# Reading a minibinder interface on a DUF4390 protein

The target is the DUF4390 domain-containing protein from Methylovulum psychrotolerans.

Target sequence: MPACVRFRGWLAWLALLCLVSPPLWADCCSASVKNAELIRHGQSYLLNAEVNYQLSAKALEALQNGVPLFWEIELQIRQPRAFLWAKTVAQAQIRYRLQYHALLNLYRVDNESAGVVANVSSLAAAFDLMANVTNFHLTDNADFAPTPDTVAAIKIVFDRNALPLPLRPVAYLNQQWYLSSDWTLWPLKN

Starting minibinder: WIIRRIIRRYLRIYLEEQRRMNLEFYEEVLEEEYEESEILSDEERRQIIRELVRLQLLRIFRFLLR

The two are predicted to dock like this:
């Protein structure tokens, strides 16, 4: 009976559509932590980290029209607790502003946490400045005693709330504005 | 109308913040470039900077209206 053949053919079309669906291959719209370490320096810790930023076409368009983009590198030290979520015993953040000035063809990178600014001539150079965190001082944390199960956590967060109001609803609904990473955890030694 | 008023207020605040940041940028960059400009008065230099900032803000504003 040809009815079974017609139904099977339709299912093959549906399976083909599922195979065509993954824009998830696109290497866009996120950030990642390539490398992170905390080094004990006296009574404090220094962060060294390497980060990768990947802009989407939407974020690049906004940047090239002069809309500043903000990222925060969030650092936490956590201690596990019995029957509860881990306690955050220390935290810090590094905030970067990236802006493009089309009339001079310059990218401005502002490390707002350090009060350091740089103007560079390419987007790649701008991201290189934001990608390399060297000897960032976590404030003194003599308030906690490290245990063997103490962990450090790092995350890159794109600040969608810093976008101008007309863009904010789109930024929360559109994956192209994610531009963030997940938490990366590692044991804190020493 | 209440929503329109709220949006207009936030857009004004946003654009004023952008104006301040762009003035700082252009004053910093053009001060280094125009140390040789004996021909331009301080008033002419400030007028050029204000115009550059205006053009940058218009670029942002036109993008947001799309």
């Amino acid at each position: 009976m040809p009815a079974c053949v017609r139904f099977r053919g339709w299912l093959a079309w549906l399976a083909l559509l599922c195979l065509v669906s993954p824009p998830l291959w696109a290497d866009c719209c996120s950030a990642s932590v390539k490398n992170a370490e905390l080094i004990r320096h006296g009574q404090s810790y220094l962060l060294n980290a390497e980060v990768n930023y990947q802009l989407s076409a939407k974020a690049l368009e906004a940047l090239q029209n002069g809309v500043p983009l903000f990222w925060e590198i969030e650092l936490q030290i956590r201690q596990p607790r019995a029957f509860l979520w881990a306690k955050t015993v220390a935290q810090a953040q590094i905030r970067y502003r990236l802006q493009y000035h089309a009339l001079l063809n310059l990218y401005r990178v502002d490390n707002e946490s350090a009060g350091v600014v740089a103007n560079v001539s390419s987007l790649a150079a701008a991201f290189d400045l934001m990608a390399n965190v060297t000897n960032f001082h976590l404030t003194d944390n003599a308030d906690f005693a490290p245990t063997p199960d103490t962990v450090a956590a790092i995350k890159i967060v794109f600040d969608r709330n810093a976008l101008p109001l007309p863009l904010r609803p789109v930024a929360y609904l559109n994956q192209q504005w994610y531009l963030s990473s997940d938490w990366t955890l590692w044991p804190l030694k020493n | 109308w209440i929503i329109r008023r709220i949006i207009r207020r936030y857009l004004r605040i946003y654009l004023e913040e952008q104006r301040r940041m762009n003035l700082e940028f252009y004053e910093e960059v053009l001060e280094e470039e125009y140390e040789e400009s004996e021909i331009l008065s301080d008033e002419e230099r400030r007028q050029i900077i204000r115009e550059l900032v205006r053009l940058q803000l218009l670029r942002i504003f036109r993008f947001l209206l799309r």

Nothing here rests on measurement; every structure and effect is a computed prediction.

## Helix 2 and its neighbours

The first mutant is F63I. In binder helix 2, F63 lies against target E61, A62, N65, V67 and L167. Predicted binding trails that of the starting design, which remains the template (the best design so far, on which each mutant is built). I63 reaches only target E61 and N65, so the smaller, branched side chain probably leaves the nonpolar part of this patch uncovered.

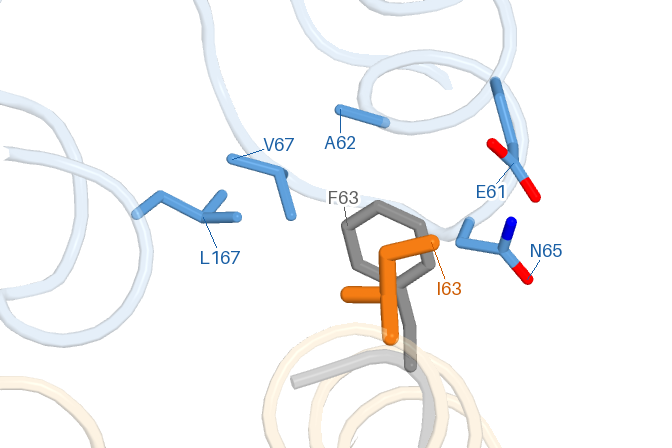
F63I beside target E61, A62, N65, V67 and L167, with the old side chain gray, the new one orange and target residues blue. Only one of the repeated predictions is pictured each time, with dashes for its possible hydrogen bonds; the text goes by what most predictions agree on, which may be fewer bonds.

Next come Q18N, L52E and Q56M together. Binder Q18 rests on target P68, L52 on target L103, and Q56 hydrogen-bonds to the backbone of target Y100. Bearing these replacements, the binder is predicted to bind less strongly, so they are dropped. N18 and E52 hydrogen-bond to the backbones of target G66 and L103 respectively, and M56 touches target G66. Binder Y26 gains contacts, but L55 leaves target L103 and R59 loses its backbone bond to target Q64. The new contacts apparently fail to repay the losses, though no single replacement can be blamed.

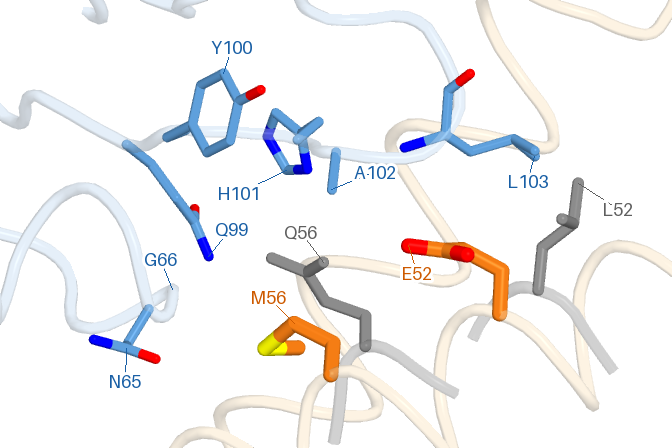
Q56M and L52E with target G66, Y100, H101 and L103.

Another mutant combines F25Q, E28K and L64Y. In helix 1, F25 contacts target H101, L104, L106, R108 and N119, and E28 forms a salt bridge with target R108. In helix 2, L64 meets target P164 and L167. Predicted binding strength shrinks sharply, and the template stays. No reliable complex emerges. Losing a well-surrounded ring, facing arginine with lysine and enlarging the leucine are all plausible causes.

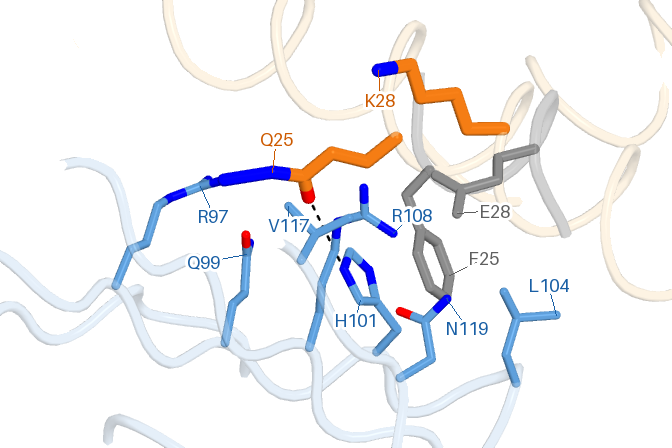
F25Q and E28K near target H101, L104, R108 and N119.

Q56E alone changes the glutamine that bonds to the backbone of target Y100. The binder bearing it is predicted to engage the target more tightly than the template does, and becomes the new template. E56 hydrogen-bonds to target H101 and lies against both that residue and L103. A carboxylate is a good acceptor for a histidine NH, which likely explains the gain from so small a change in shape.

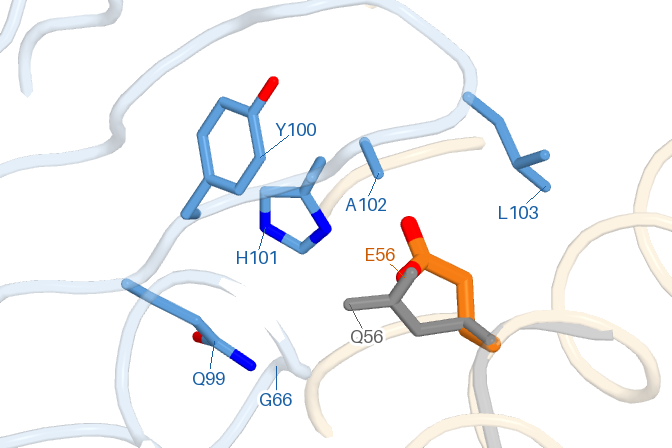
Q56E with target Y100, H101, A102 and L103.

Now take E56G, F63K and R66D. Binder E56 holds target H101, F63 covers the patch around target V67, and R66 pairs with target E61. The computed verdict is a badly impaired binder, which is discarded. The model cannot place it with confidence. Glycine removes a bonding side chain and tends to destabilize helices, lysine brings charge to a partly greasy patch, and aspartate faces another acid, so all three are suspects.

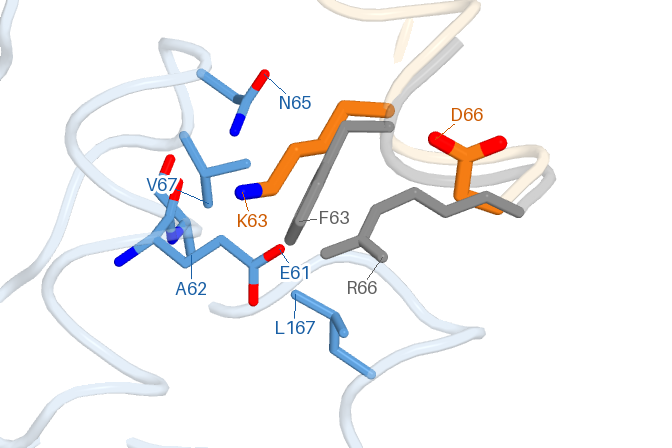
F63K and R66D laid onto the earlier design's pose, near target E61, A62, N65, V67 and L167.

## Around the target's leucines and prolines

V29Y replaces a helix 1 valine that only grazes target L104 and N119. Predicted binding resembles that of the template, which is retained. Y29 settles against target L104 and L106, while binder N22 loses its hydrogen bond to target H101 and F25 loses touch with target N119. The gains and losses may simply cancel.

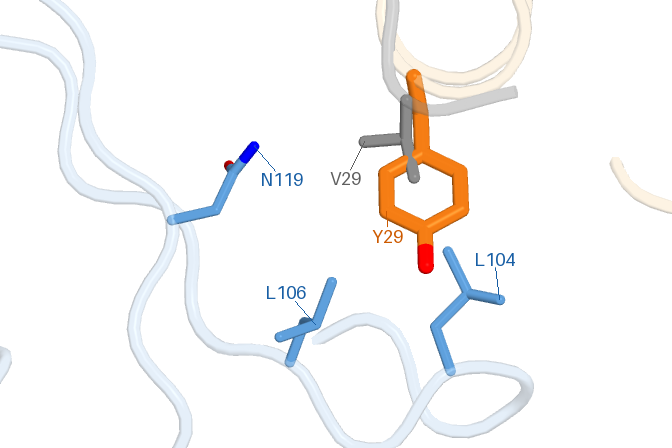
V29Y with target L104, L106 and N119.

L64K changes only the leucine lying against target P164 and L167. With this replacement, the binder is predicted to bind far less strongly, so the leucine stays. No dependable binding arrangement is found. Proline and leucine side chains offer nothing to compensate a charge, and since tyrosine here was also part of a large loss, the site probably prefers a compact hydrophobe.

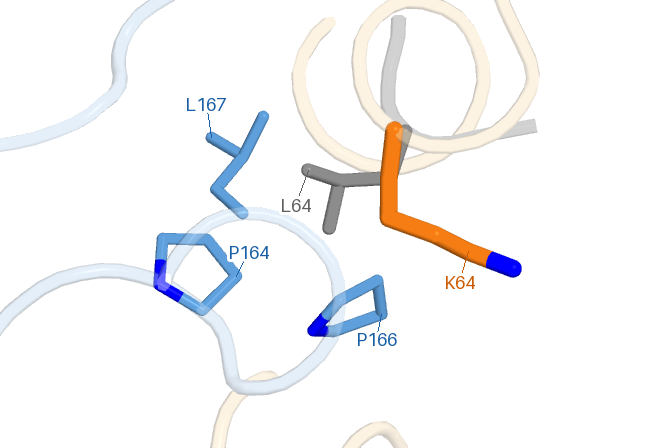
L64K near target P164, P166 and L167.

Y10I and M21H both sit in helix 1, where Y10 contacts target L165 and M21 contacts target R97. For this mutant, predicted binding strength grows, and both replacements enter the template. I10 and H21 keep the same partners. Binder Q18 gains a hydrogen bond to target R97, while N22 loses its bond to target H101. A better arrangement around the arginine may be responsible, but the two replacements cannot be credited separately.

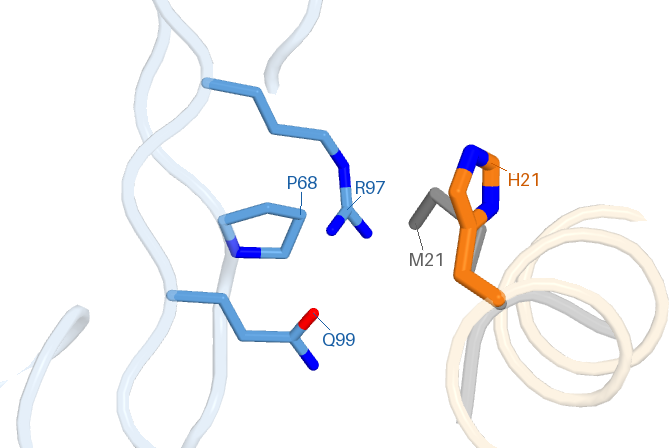
M21H with target P68, R97 and Q99.

I60Y enlarges a helix 2 residue that sits against target G66. This binder is expected to engage the target less tightly than the template, and is set aside. Y60 does reach target V67 as well. However, binder Q18 trades target P68 and R97 for the backbone of G66, and L55 loses target L103 as Y26 picks it up. A glycine lets a partner approach closely, so the bulky ring probably shifts the surrounding fit.

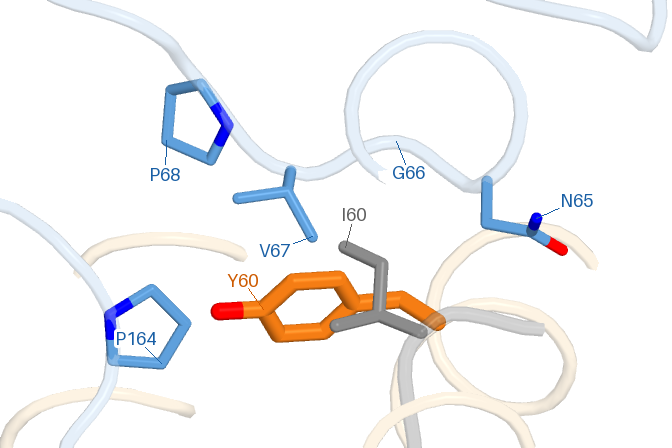
I60Y with target N65, G66, V67 and P68.

## Both helices against the target

The next mutant carries L11Q, V29F and F63H. Binder L11 has no consistent partner, V29 now touches target L104, and F63 occupies its usual patch. The predicted verdict is a severely impaired binder, and the template is unchanged. Its position on the target is unresolved. Since a ring at 29 was tolerated earlier, suspicion leans toward the smaller, more polar histidine at 63 or the loss of leucine at 11.

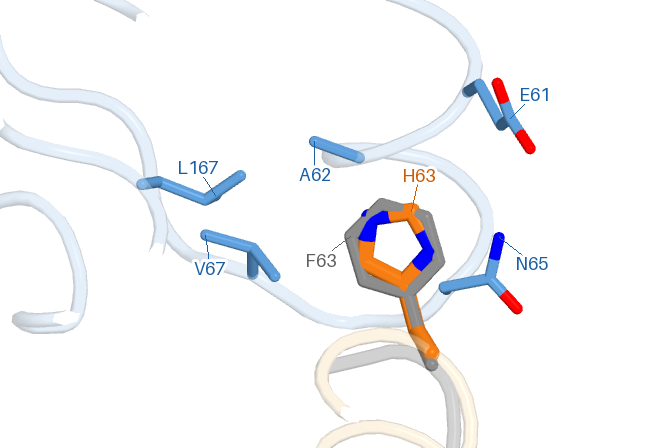
F63H near target E61, A62, N65, V67 and L167.

Y14H, E24D and F63V follow. Binder Y14 lies against target P164, E24 brushes target R108, and F63 spans target E61 to L167 as before. Predicted binding falls far behind that of the template, so none is kept. Again there is no trustworthy complex. Valine plausibly repeats the poor coverage seen with isoleucine, although a smaller ring against the proline or a helix-weakening aspartate could add to it.

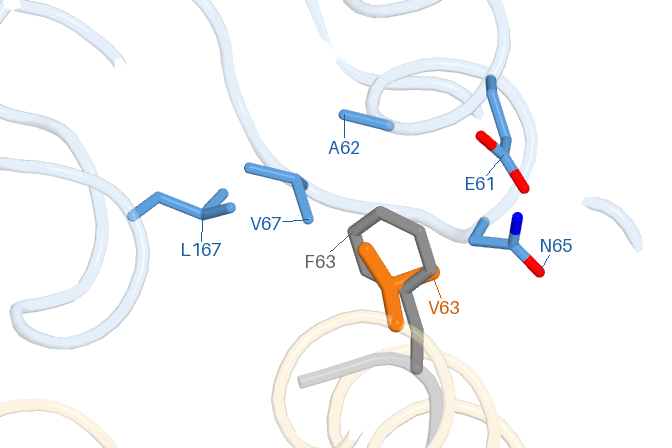
F63V near target E61, A62, N65, V67 and L167.

Consider W1S, N22I and R66Q. Binder W1 makes no lasting target contact, N22 now hydrogen-bonds to target Q99, and R66 has its salt bridge with target E61. Bearing all three, the binder is predicted to bind more strongly and takes over as the template. S1 stays free, I22 just skims target Q99 and H101, and Q66 only grazes target E61. The contacts do not explain the gain, but they suggest that neither lost polar interaction is essential.

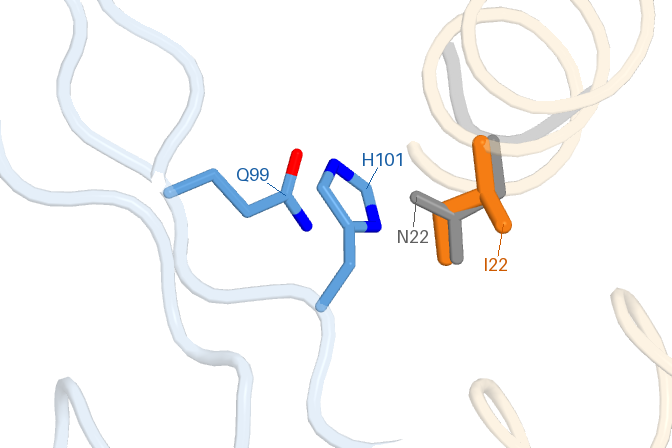
N22I with target Q99 and H101.

F25I, Y26L and F63L exchange aromatic rings for aliphatic side chains. Binder F25 fills the area between target H101, L106 and R108, Y26 contacts target L104, and F63 now covers target E61, A62, N65 and V67. Computed binding strength drops steeply, and the rings stay. No convincing docked structure results. Hydrophobicity alone seems insufficient, and at least one of these sites likely needs a ring's breadth.

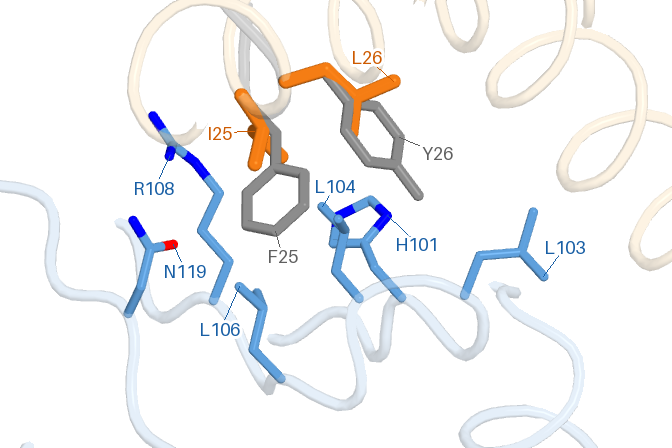
F25I and Y26L near target H101, L103, L104, L106 and R108.

I10K alters the residue touching target L165. This binder is predicted to engage the target about as tightly as the template, which stays in place. K10 keeps the contact, though binder L11 loses one it has acquired with target P166. Unlike at 64, lysine here can presumably lay its methylenes against the leucine and leave its charge in water.

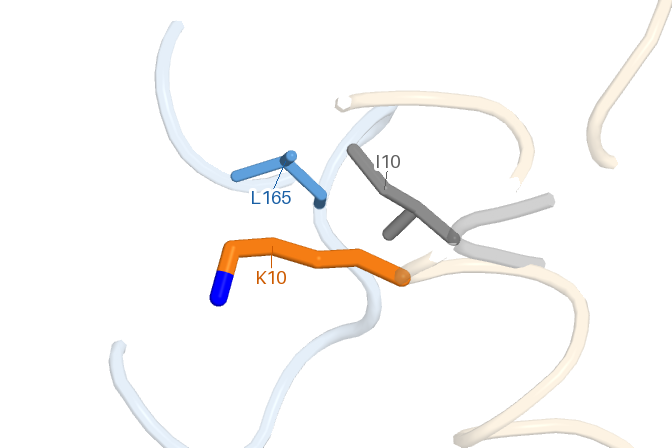
I10K with target L165.

## The patch around target V67

I49V comes paired with F63Y. Binder I49 has no regular target partner, while F63 meets target E61, A62, N65 and V67. The computed verdict is an equivalent binder, so the template stands. V49 stays out of the interface and Y63 keeps the phenylalanine's contacts, probably because the six-membered ring is preserved.

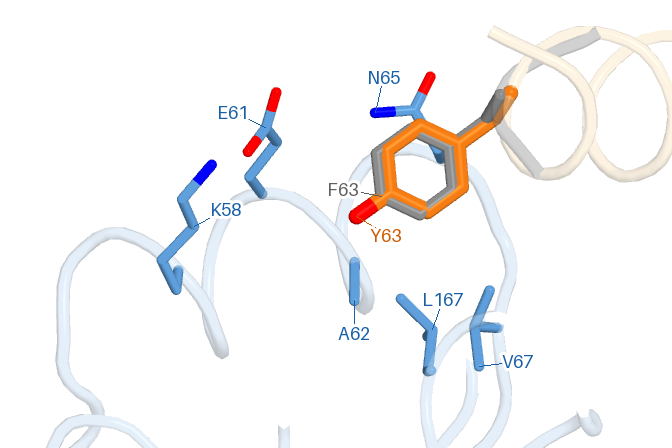
F63Y with target K58, E61, A62, N65 and V67.

Another mutant joins R45I and Q47E to F63Y. Neither binder R45 nor Q47 holds on to the target, and F63 sits as just described. Predicted binding is similar to that of the template, and the replacements are not adopted. Y63 covers the same patch, and I45 and E47 find no partners. Binder E56 loses touch with target L103 at no evident cost, perhaps because its histidine bond matters more.

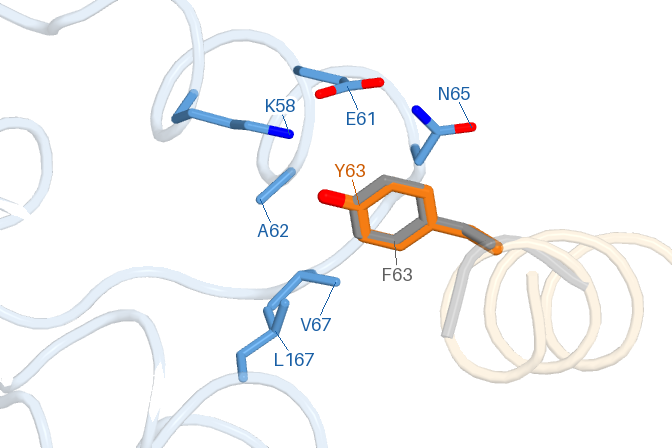
F63Y among target E61, A62, N65, V67 and L167.

R50E with F63Y reverses a charge that has no steady target contact, alongside the ring on the V67 patch. Bearing these, the binder is expected to bind with essentially unchanged strength, and the template is kept. Y63 again matches the phenylalanine's contacts, and E50 is probably too far from the target for its charge to count.

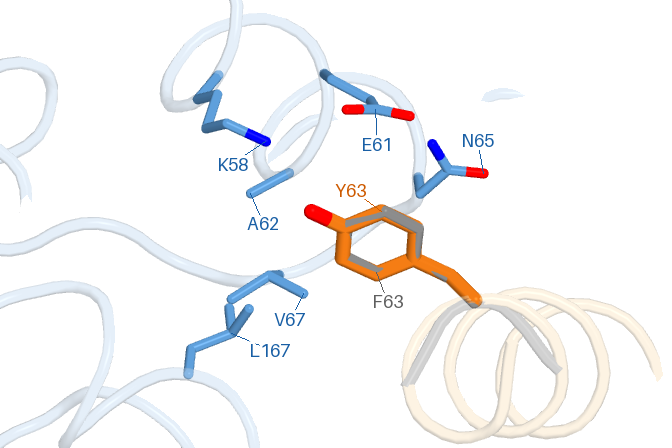
F63Y near target K58, E61, N65 and V67.

Q18E is also combined with F63Y. Binder Q18 rests on target P68 and hydrogen-bonds to target R97, and F63 has its usual partners. Predicted binding strength persists at about the same level, leaving the template as it is. E18 keeps the proline contact and forms a salt bridge with the arginine, and Y63 behaves as before. Binder E56 loses target L103 and R59 loses target N65. Those losses, or the cost of stripping water from the charges, may offset the new bridge.

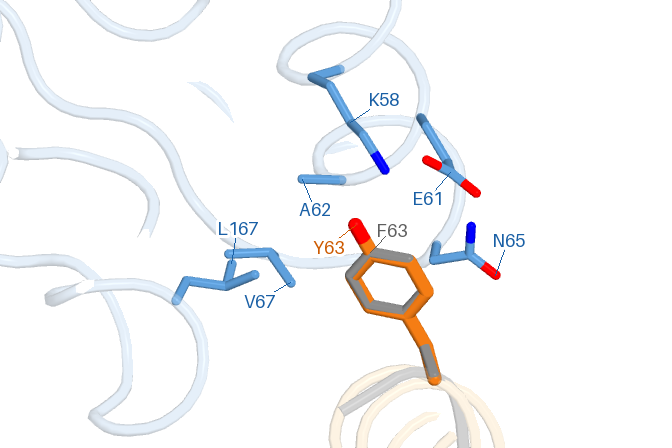
F63Y beside target E61, A62, N65 and V67.

## What the target wants from a binder

The best design carries W1S, Y10I, M21H, N22I, Q56E and R66Q. Its interface is modelled with confidence, and it is predicted to bind far better than the starting design.

Final sequence: SIIRRIIRRILRIYLEEQRRHILEFYEEVLEEEYEESEILSDEERRQIIRELVRLELLRIFRFLLQ

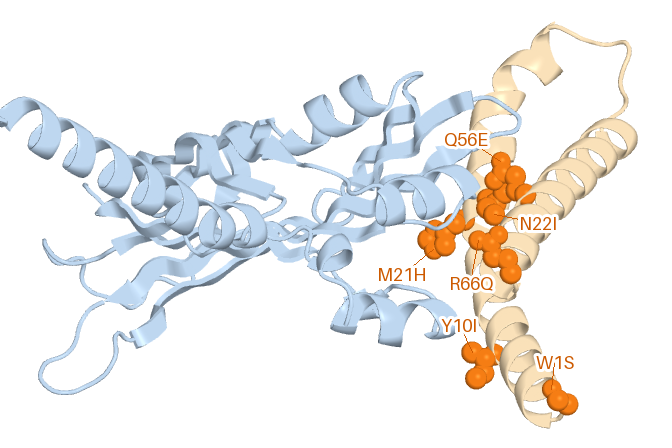
The whole final complex, with the target pale blue, the binder pale orange and side chains that differ from the start as orange spheres.

The clearest predicted preferences are on binder helix 2. The predictions favor phenylalanine or tyrosine at 63 over target E61, A62, N65 and V67, leucine at 64 against target P164 and L167, isoleucine at 60 beside target G66, and glutamate at 56 for target H101. Binder L52 and L55 cover target L103, while R59 bonds to the backbone of target Q64.

On helix 1, they favor keeping F25 among target H101, L104, L106 and R108, Y26 on target L104, Y14 on target P164, and E28 paired with target R108, although these were only changed in combinations. Glutamine or glutamate at 18 suits target R97, with H21 alongside. Binder positions 10 and 29, and the non-contacting 45, 47, 49 and 50, appear tolerant.

The predictions argue against lysine at 64, a bulky ring at 60, and aliphatic or small polar side chains at 63. They also give little reason to chase an extra contact or salt bridge when it disturbs the fit nearby.